A nanobody against a SAF domain-containing protein from Nitrospirota

The target is a SAF domain-containing protein from Nitrospirota, with this sequence: MSRSCWLPFVLLTIMSWVPPVWGDDDQVFFAVVSAVPKDKMGIPAKVLAEGAVSDLKLIPGDTVAGNPVWRTLEVCHALRIEGAKTAEGVKVLSARVLDASMLPMALQGYAGDCLIKKALEIAPLAD

The starting binder is a nanobody: QVQLVESGGGPVEAGGSLRLSCAASGRTSSVFAMAWFRQAPGKEREFLSVLNLGGDSTSIADSVKGRFTMSRDPAKITVYLQMNGLKPEDTAVYYCAAFSGVSGSRLYLGGTKIDWGQGTQVTVSS

Predicted starting complex, target first:
Amino acid sequence: MSRSCWLPFVLLTIMSWVPPVWGDDDQVFFAVVSAVPKDKMGIPAKVLAEGAVSDLKLIPGDTVAGNPVWRTLEVCHALRIEGAKTAEGVKVLSARVLDASMLPMALQGYAGDCLIKKALEIAPLAD
Amino acid sequence: QVQLVESGGGPVEAGGSLRLSCAASGRTSSVFAMAWFRQAPGKEREFLSVLNLGGDSTSIADSVKGRFTMSRDPAKITVYLQMNGLKPEDTAVYYCAAFSGVSGSRLYLGGTKIDWGQGTQVTVSS
């Protein structure tokens, strides 16, 4: 009488669970707003990226364009940005306004120059 | 509040030199620039020079370029105006100003506050 020999086939399902990698393409940028166009679709700024300051455009991502941050941007605003560098500039996923003293040193000079120019326009007229 | 104290003014002969000092105290942590202005009797206040504390760069008005030089003490919030080749036209009260970011560095409340010293008299005789 043959009895069936069954081997428990332990199927080791290797779940290739790649952990969710939040913000793999997202980077932190620091910027000083140089101008605010009426449509706010491309905000000229001094941007610190890859150890250098350059003139780039800040381009609002879908979640940012209606955001109060974006609606109330002013010239000389210091920003901390989460986003991605693109051929057109920086695509912005989030932004917060900083005090200029919280900027990296490479940008503090640019922030100071912007604010000085703005203040001098007001100071002579207020006299 | 930033308090500013100017010193170094006084009488001087034409062609002479003076060095003005301005010491800032109080809430100086948000001061990003310091500047010199002057006001002659019956005239509007005139910009002379500004120093950007963030980058140590200076800008100077064309009217005094080559004669006046602005500098700072790197150890403290003190700025100087070196004035050479003084002329009777330079007679004025010289004011120091401090430019600060206002409180409310949040998104919607940015701005600049200007604090002024009481001034120091410079009188250039012919």

Residues are numbered sequentially along each chain, not by an antibody scheme. All structures and binding outcomes here are computational estimates, and none has been measured.

The starting design sits against a largely hydrophobic helical stretch of the target. Phe32 of its CDR1 loop lies against the target's Gly112, Leu115 and Ile116, and Ala33, Val50 and Asn52 also meet Ile116. Asn52, in CDR2, touches the target's Gly112 and forms hydrogen bonds to Asp113 and the backbone of Gly109. From CDR3, Phe99 covers the target's Ile116, Ala119 and Leu120, while Ile114 reaches Ala123. In the framework, Phe47 rests on the target's Leu120 and Arg45 forms a salt bridge with Asp127. Each variant is made from, and compared with, the best design so far, called the template.

1. The first variant has valine in place of Ala33, a CDR1 residue that rests against the target's Ile116. Its predicted affinity, set against the template, comes out behind. The model finds no reliable bound arrangement. Several binder side chains already surround Ile116, so there may be no room for a branched one here. Ala33 stays.

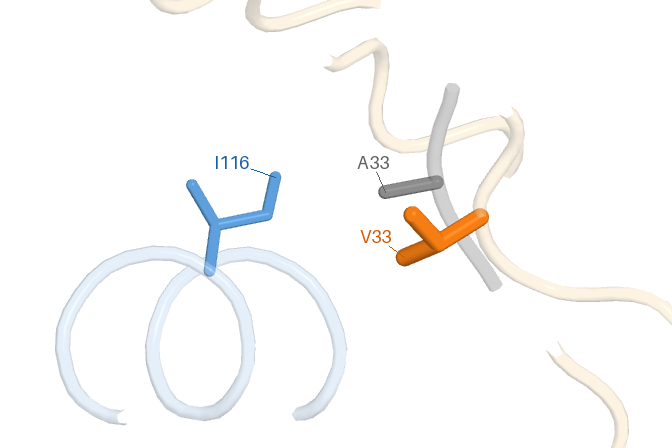
Valine in place of Ala33 near the target's Ile116, with the old side chain gray, the new one orange and the target's residues blue. Here and below, any dashes link polar atoms that lie close in one sampled model; the discussion ignores those that don't recur across predictions.

2. Leucine is put in place of Phe32, the CDR1 ring lying across the target's Gly112, Leu115 and Ile116. The predicted change in binding is a decrease, and the variant cannot be placed with confidence. A glycine in a helix leaves a shallow hollow, which a flat ring may cover better than leucine does. The template is unchanged.

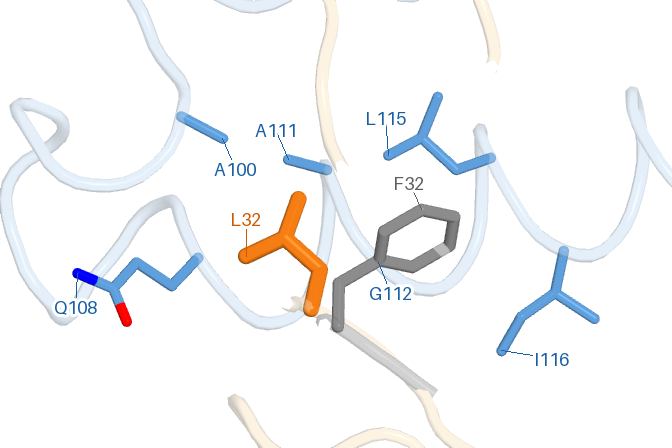
Leucine in place of Phe32, with target residues including Gly112, Leu115 and Ile116.

3. This variant carries leucine in place of Val31, a CDR1 residue with no consistent target contact. It gives predicted affinity on a par with the template. Leucine makes no lasting contact either, so the extra carbon presumably has nothing to meet. The mutation is not kept.

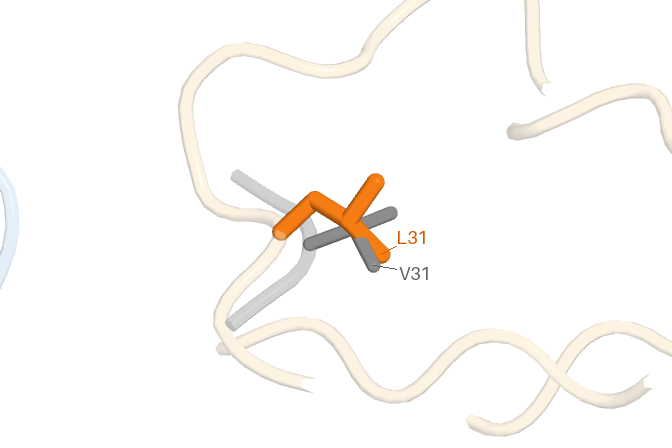
Leucine in place of Val31, with no target residue near enough to be drawn.

4. Arginine goes in place of Phe99, the CDR3 residue covering the target's Ile116, Ala119 and Leu120. The variant shows greatly reduced predicted binding, and no dependable pose emerges. These target side chains offer nothing to compensate a buried charge, which probably adds to the cost of losing the ring. Phe99 stays.

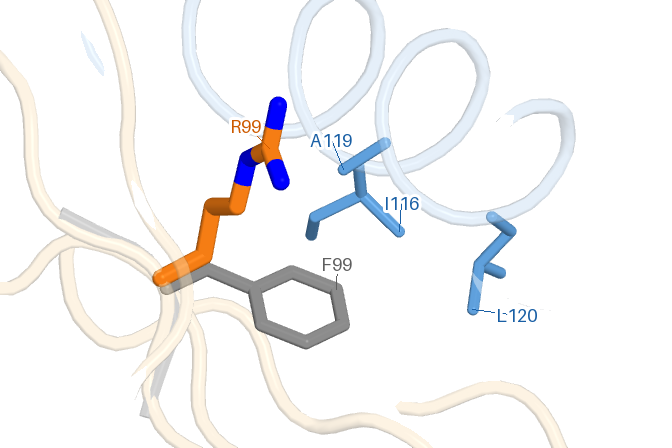
Arginine in place of Phe99, laid onto the earlier design's pose, with the target's Ile116, Ala119 and Leu120.

5. The same site receives proline in place of Phe99, again removing the ring from the target's Ile116, Ala119 and Leu120. Predicted affinity falls behind that of the template, and the bound arrangement is uncertain. Proline is nonpolar but short, and it constrains the backbone, so it may leave the patch uncovered or distort the base of CDR3. It is set aside.

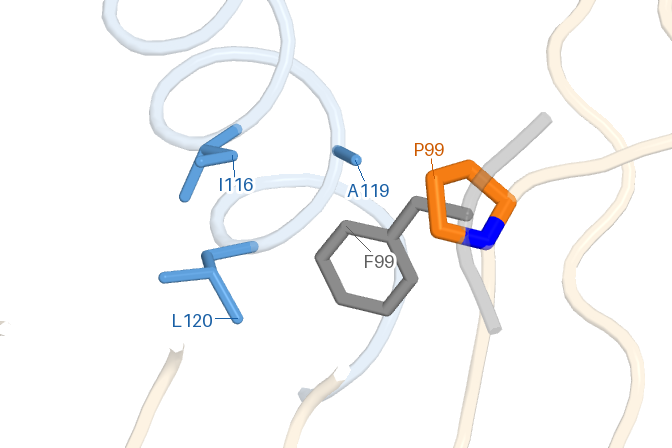
Proline in place of Phe99, laid onto the earlier design's pose, with the target's Ile116, Ala119 and Leu120.

6. Serine is put in place of Thr112, a CDR3 residue that only grazes the target's Leu115 and Ala119. The computed effect on binding is a decrease, with no trustworthy pose. Serine keeps the hydroxyl of threonine but lacks its methyl group, which suggests that the methyl is useful beside these nonpolar residues. The template stands.

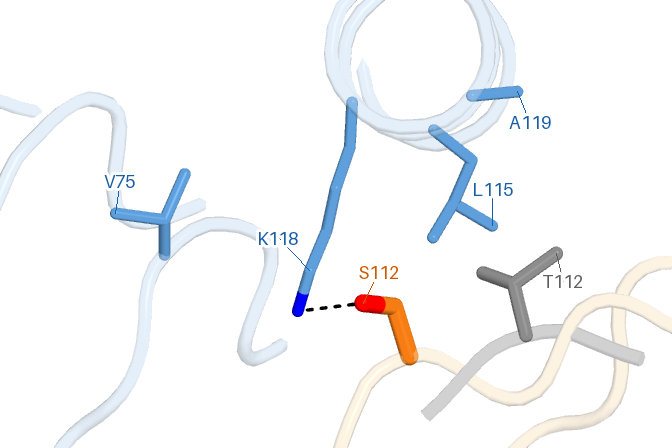
Serine in place of Thr112, with the target's Val75, Leu115, Lys118 and Ala119.

7. Two mutations come together: asparagine in place of Phe99, which covers the target's Ile116, Ala119 and Leu120, and valine in place of Thr112, which brushes Leu115 and Ala119. The result is a large loss of predicted affinity, and the model cannot settle on a complex. A small polar amide seems ill suited to the patch under residue 99, but this variant alone cannot separate the two effects. The pair is not adopted.

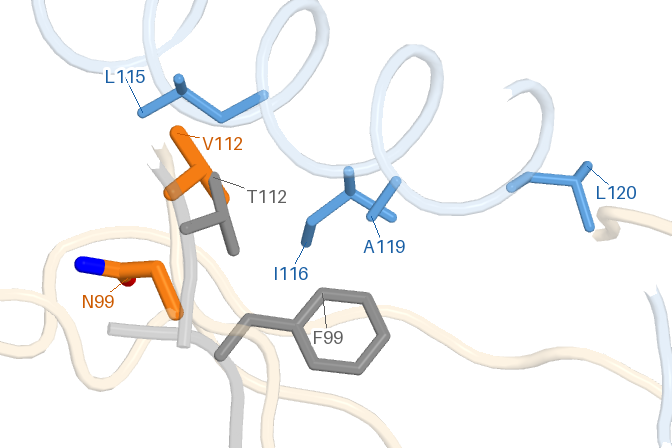
Asparagine in place of Phe99 and valine in place of Thr112, with the target's Leu115, Ile116, Ala119 and Leu120.

8. Valine in place of Thr112 is now tried alone, at the same light contact with the target's Leu115 and Ala119. The variant shows improved predicted binding. Val112 sits firmly against the target's Ala119. Valine has the shape of threonine with a methyl for the hydroxyl, so with the serine result this suggests that the site favors nonpolar surface. It also points to Asn99 as the cause of the preceding loss. This variant becomes the template.

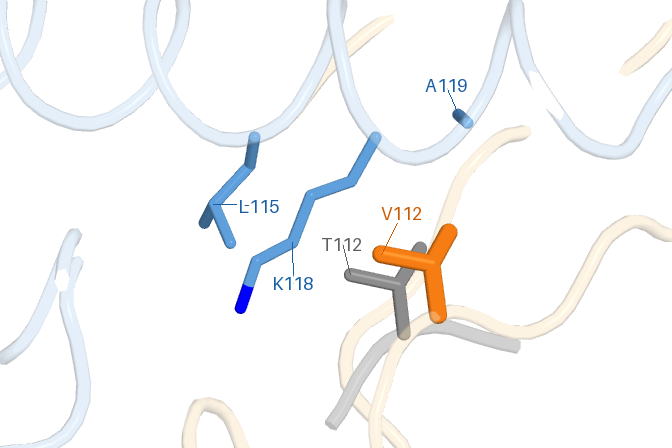
Valine in place of Thr112, with the target's Leu115, Lys118 and Ala119.

9. The next variant has phenylalanine in place of Gly54 and arginine in place of Gly104. Gly54, in CDR2, skims the target's Gln108 and Gly109, while Gly104, in CDR3, skims Leu98 and Asp99. Predicted affinity comes out ahead of the template. Phe54 spreads over the target's Ala100, Ser101, Gln108 and Gly112, Arg104 finds no regular partner, and the binder's Phe99 picks up contact with Ile116, as in the starting design. The added ring is the likelier source of the gain, though the pairing leaves this open. Both mutations enter the template.

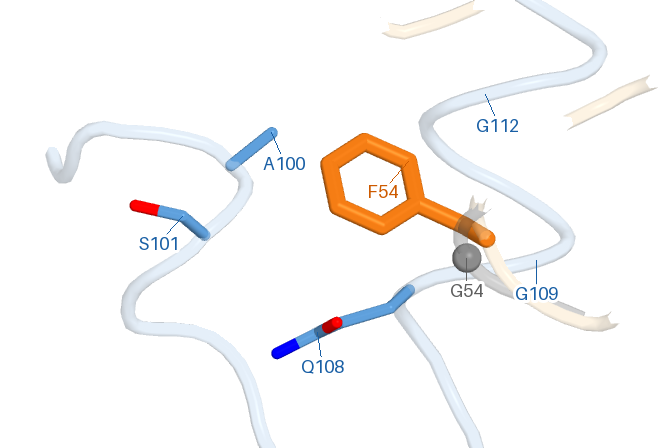
Phenylalanine in place of Gly54, with the target's Ala100, Ser101, Gln108, Gly109 and Gly112.

10. Glycine goes in place of Tyr108, a CDR3 residue in slight contact with His77 on a strand of the target. There is essentially no predicted change in binding. The glycine just reaches the target's Glu74, and the binder's Val112 gains contact with Leu115. The tyrosine ring appears to add little, or its loss is offset. Tyr108 is retained.

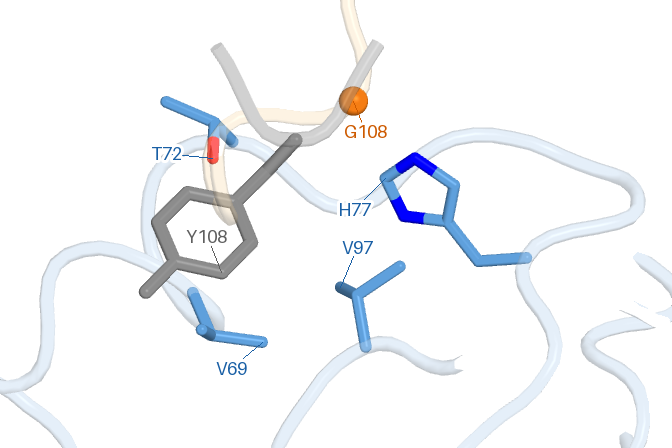
Glycine in place of Tyr108, with the target's Val69, Thr72, His77 and Val97.

11. Isoleucine is then put in place of Tyr108, at the same glancing contact with the target's His77. Predicted affinity is again about level with the template. Isoleucine holds no consistent contact with the target. That three such different residues perform alike suggests a tolerant, peripheral position. The template does not change.

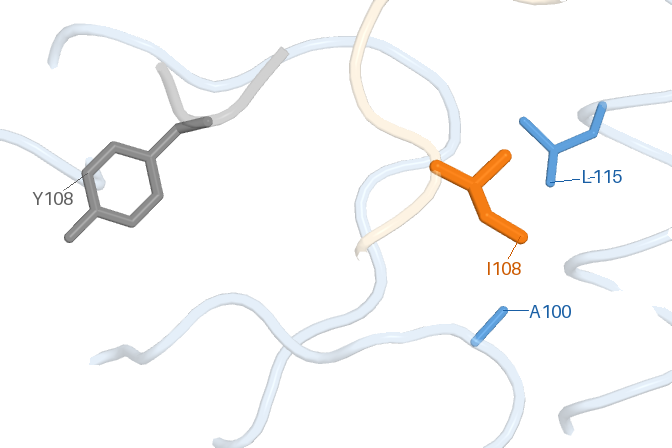
Isoleucine in place of Tyr108, with the old binder laid onto the new pose and the target's Ala100 and Leu115 drawn.

12. Arginine in place of Phe99 returns, now in a template containing Phe54, Arg104 and Val112, where the ring still covers the target's Ile116, Ala119 and Leu120. The variant shows sharply reduced predicted binding and has no reliable pose. The gains made elsewhere apparently cannot make up for exchanging this ring for a charge. Phe99 stays.

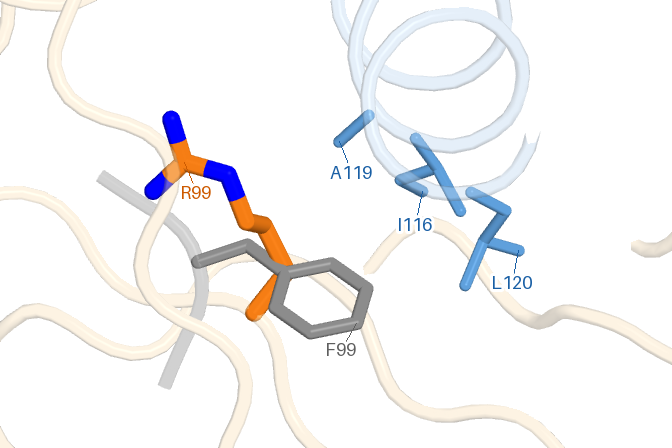
Arginine in place of Phe99, with the target's Ile116, Ala119 and Leu120.

13. Serine is put in place of Phe54, the CDR2 ring against the target's Ala100, Ser101, Gln108 and Gly112. Set against the template, the variant comes out behind in predicted affinity. Serine keeps only the contact with Gln108. Elsewhere the binder's Phe99 loses Ile116 and its Val112 loses Lys118, while its Trp116 gains Ala123. Because only position 54 changes, this supports the inference that the ring contributes to the gain in variant 9. Phe54 is kept.

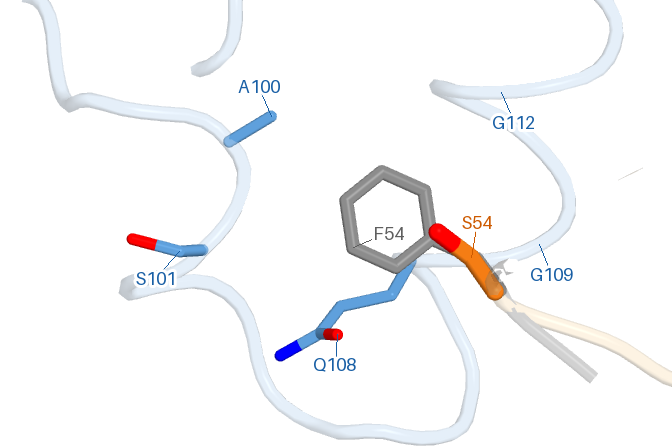
Serine in place of Phe54, with the target's Ala100, Ser101, Gln108, Gly109 and Gly112.

14. This variant has tyrosine in place of Val50 and tyrosine in place of Gly110. Val50, in CDR2, lies against the target's Ile116, and Gly110, in CDR3, makes a backbone hydrogen bond to Lys118. The predicted change in binding is a large decrease. Tyr50 still meets Ile116 and adds a hydrogen bond to Asp113, but Tyr110 holds no contact, so the bond to Lys118 is gone. The binder's Phe54 loses Ala100 and Ser101 and its Phe37 loses Ala123, although its Phe32 gains Gly112 and its Val112 gains Leu115. Crowding at position 50 or the loss of a flexible glycine could be responsible. Neither mutation is kept.

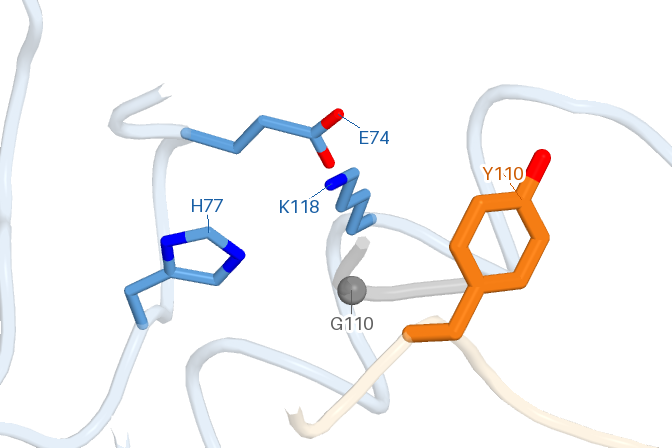
Tyrosine in place of Gly110, with the target's Glu74, His77 and Lys118.

15. Leucine in place of Phe32 is combined with isoleucine in place of Leu109. Phe32 rests on the target's Leu115 and Ile116, while Leu109, in CDR3, brushes Glu74 and His77. The variant gives a loss of predicted affinity. The binder shifts, so that Leu32 meets the target's Ala100, Ala111, Gly112 and Leu115 but no longer Ile116, and Ile109 only grazes Glu74. The binder's Asn52 also loses Ile116 and its Phe54 loses Ala100 and Ser101, while its Val112 gains Leu115. Leu32 is the likelier cause, given variant 2, although Ile109 may share in it. The template stands.

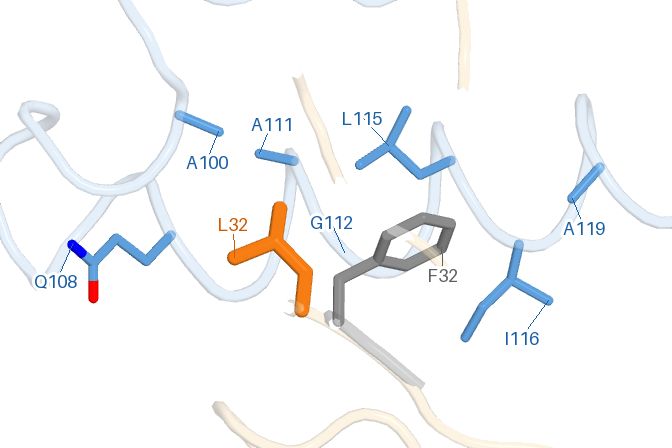
Leucine in place of Phe32, with target residues including Ala100, Ala111, Gly112, Leu115 and Ile116.

16. Arginine goes in place of Leu109, at its faint contacts with the target's Glu74 and His77. The variant shows essentially unchanged predicted binding. Arginine forms no lasting contact, even with the acidic Glu74. The binder's Trp116 gains a hydrogen bond to the backbone of Ala126, and its Phe99 loses Ile116. Position 109 is probably exposed enough to leave a charge in solvent. Leu109 stays.

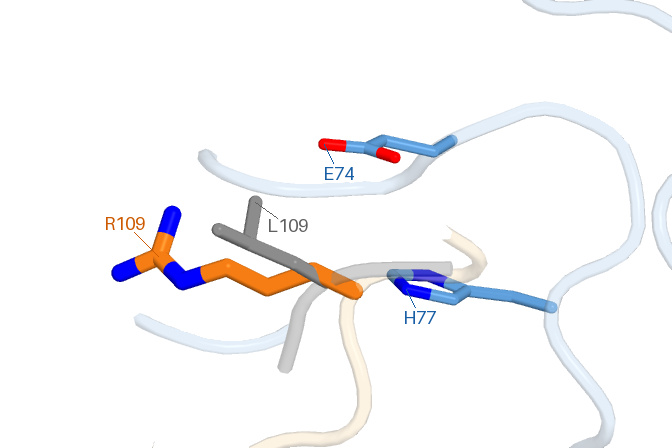
Arginine in place of Leu109, with the target's Glu74 and His77.

17. Tryptophan is put in place of Phe32, against the target's Leu115 and Ile116. Predicted affinity comes out far behind that of the template. Tryptophan touches the same residues, but the binder changes position, and its Phe99 loses Ile116 while its Val112 loses Lys118. The larger ring may push neighboring contacts apart. Together with the leucine results, this suggests a site fitted to the size and shape of phenylalanine, which is retained.

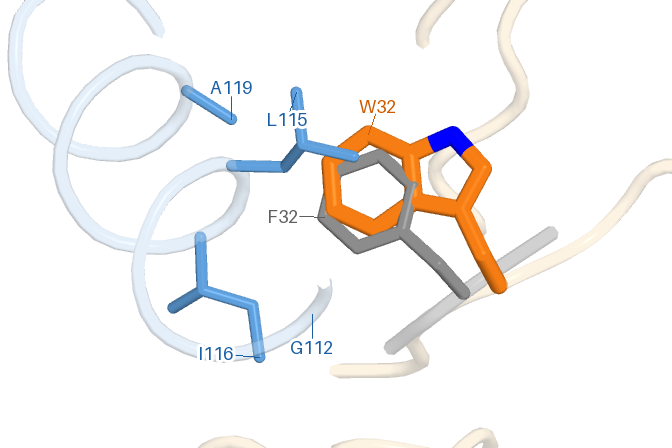
Tryptophan in place of Phe32, with the target's Gly112, Leu115, Ile116 and Ala119.

18. Serine is put in place of Gly55, a CDR2 residue next to Phe54 with no regular target contact. The computed change in binding is an increase. Ser55 only just reaches the target's Gly109, too light a contact to explain the result. Serine might steady the loop that carries Asn52 and Phe54, but that is conjecture. The mutation is carried forward.

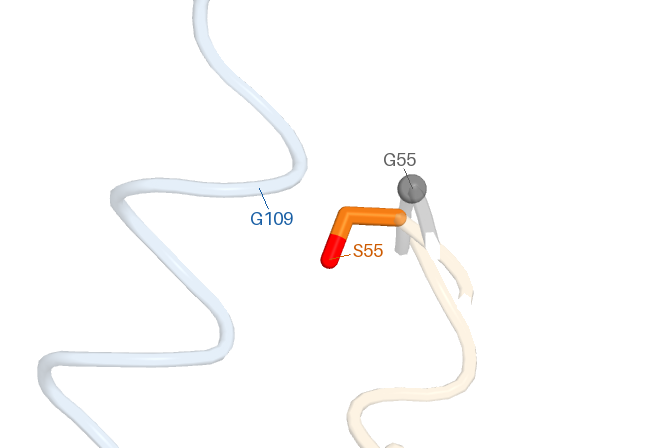
Serine in place of Gly55, with the target's Gly109.

Variant 18 is the best design overall. It differs from the start by Phe54, Ser55, Arg104 and Val112, and it is predicted to bind far better, through a confidently modelled interface. Its sequence is: QVQLVESGGGPVEAGGSLRLSCAASGRTSSVFAMAWFRQAPGKEREFLSVLNLFSDSTSIADSVKGRFTMSRDPAKITVYLQMNGLKPEDTAVYYCAAFSGVSRSRLYLGGVKIDWGQGTQVTVSS

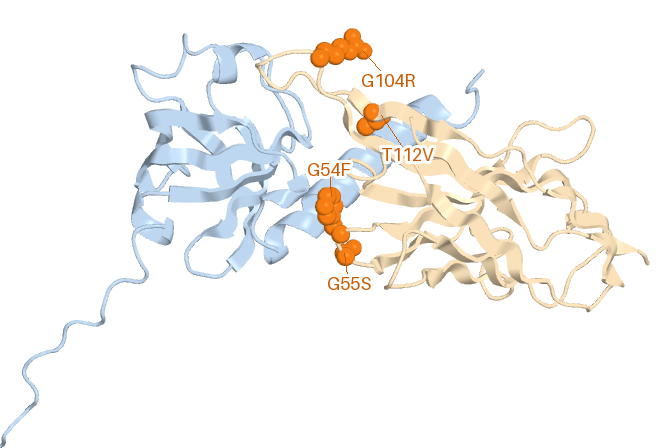
The whole final complex, with the target pale blue, the binder pale orange and the side chains that differ from the start as orange spheres.

For this target, the predictions favor close nonpolar coverage of the helical surface from Gly112 to Ala123. The binder needs phenylalanine at 32 over the target's Leu115 and Ile116, phenylalanine at 99 over Ala119 and Leu120, and a small residue, alanine, at 33 beside Ile116. Valine at 112, against the target's Lys118 and Ala119, fares better than threonine or serine. A ring at 54 extends the interface to the target's Ala100, Ser101, Gln108 and Gly112, and serine is preferred to glycine at 55.

Other binder residues complete the modelled interface, though none is varied on its own. Asn52 supplies hydrogen bonds to the target's Gly109 and Asp113. Val50 meets Ile116, Phe47 meets Leu120, Phe37 and Ile114 meet Ala123, and Trp116 meets Ala126. Binder positions 31, 108 and 109 tolerate the changes tried, even though Tyr108 lies against the target's His77 and hydrogen-bonds to it in the final model. Arg104 has no demonstrated role.

The predictions argue against charged or polar residues or proline at 99, a smaller or larger side chain at 32, added bulk at 33, and tyrosines at 50 and 110 together. A new hydrogen bond or a wider local contact is no assurance of a predicted gain when the rest of the interface loosens.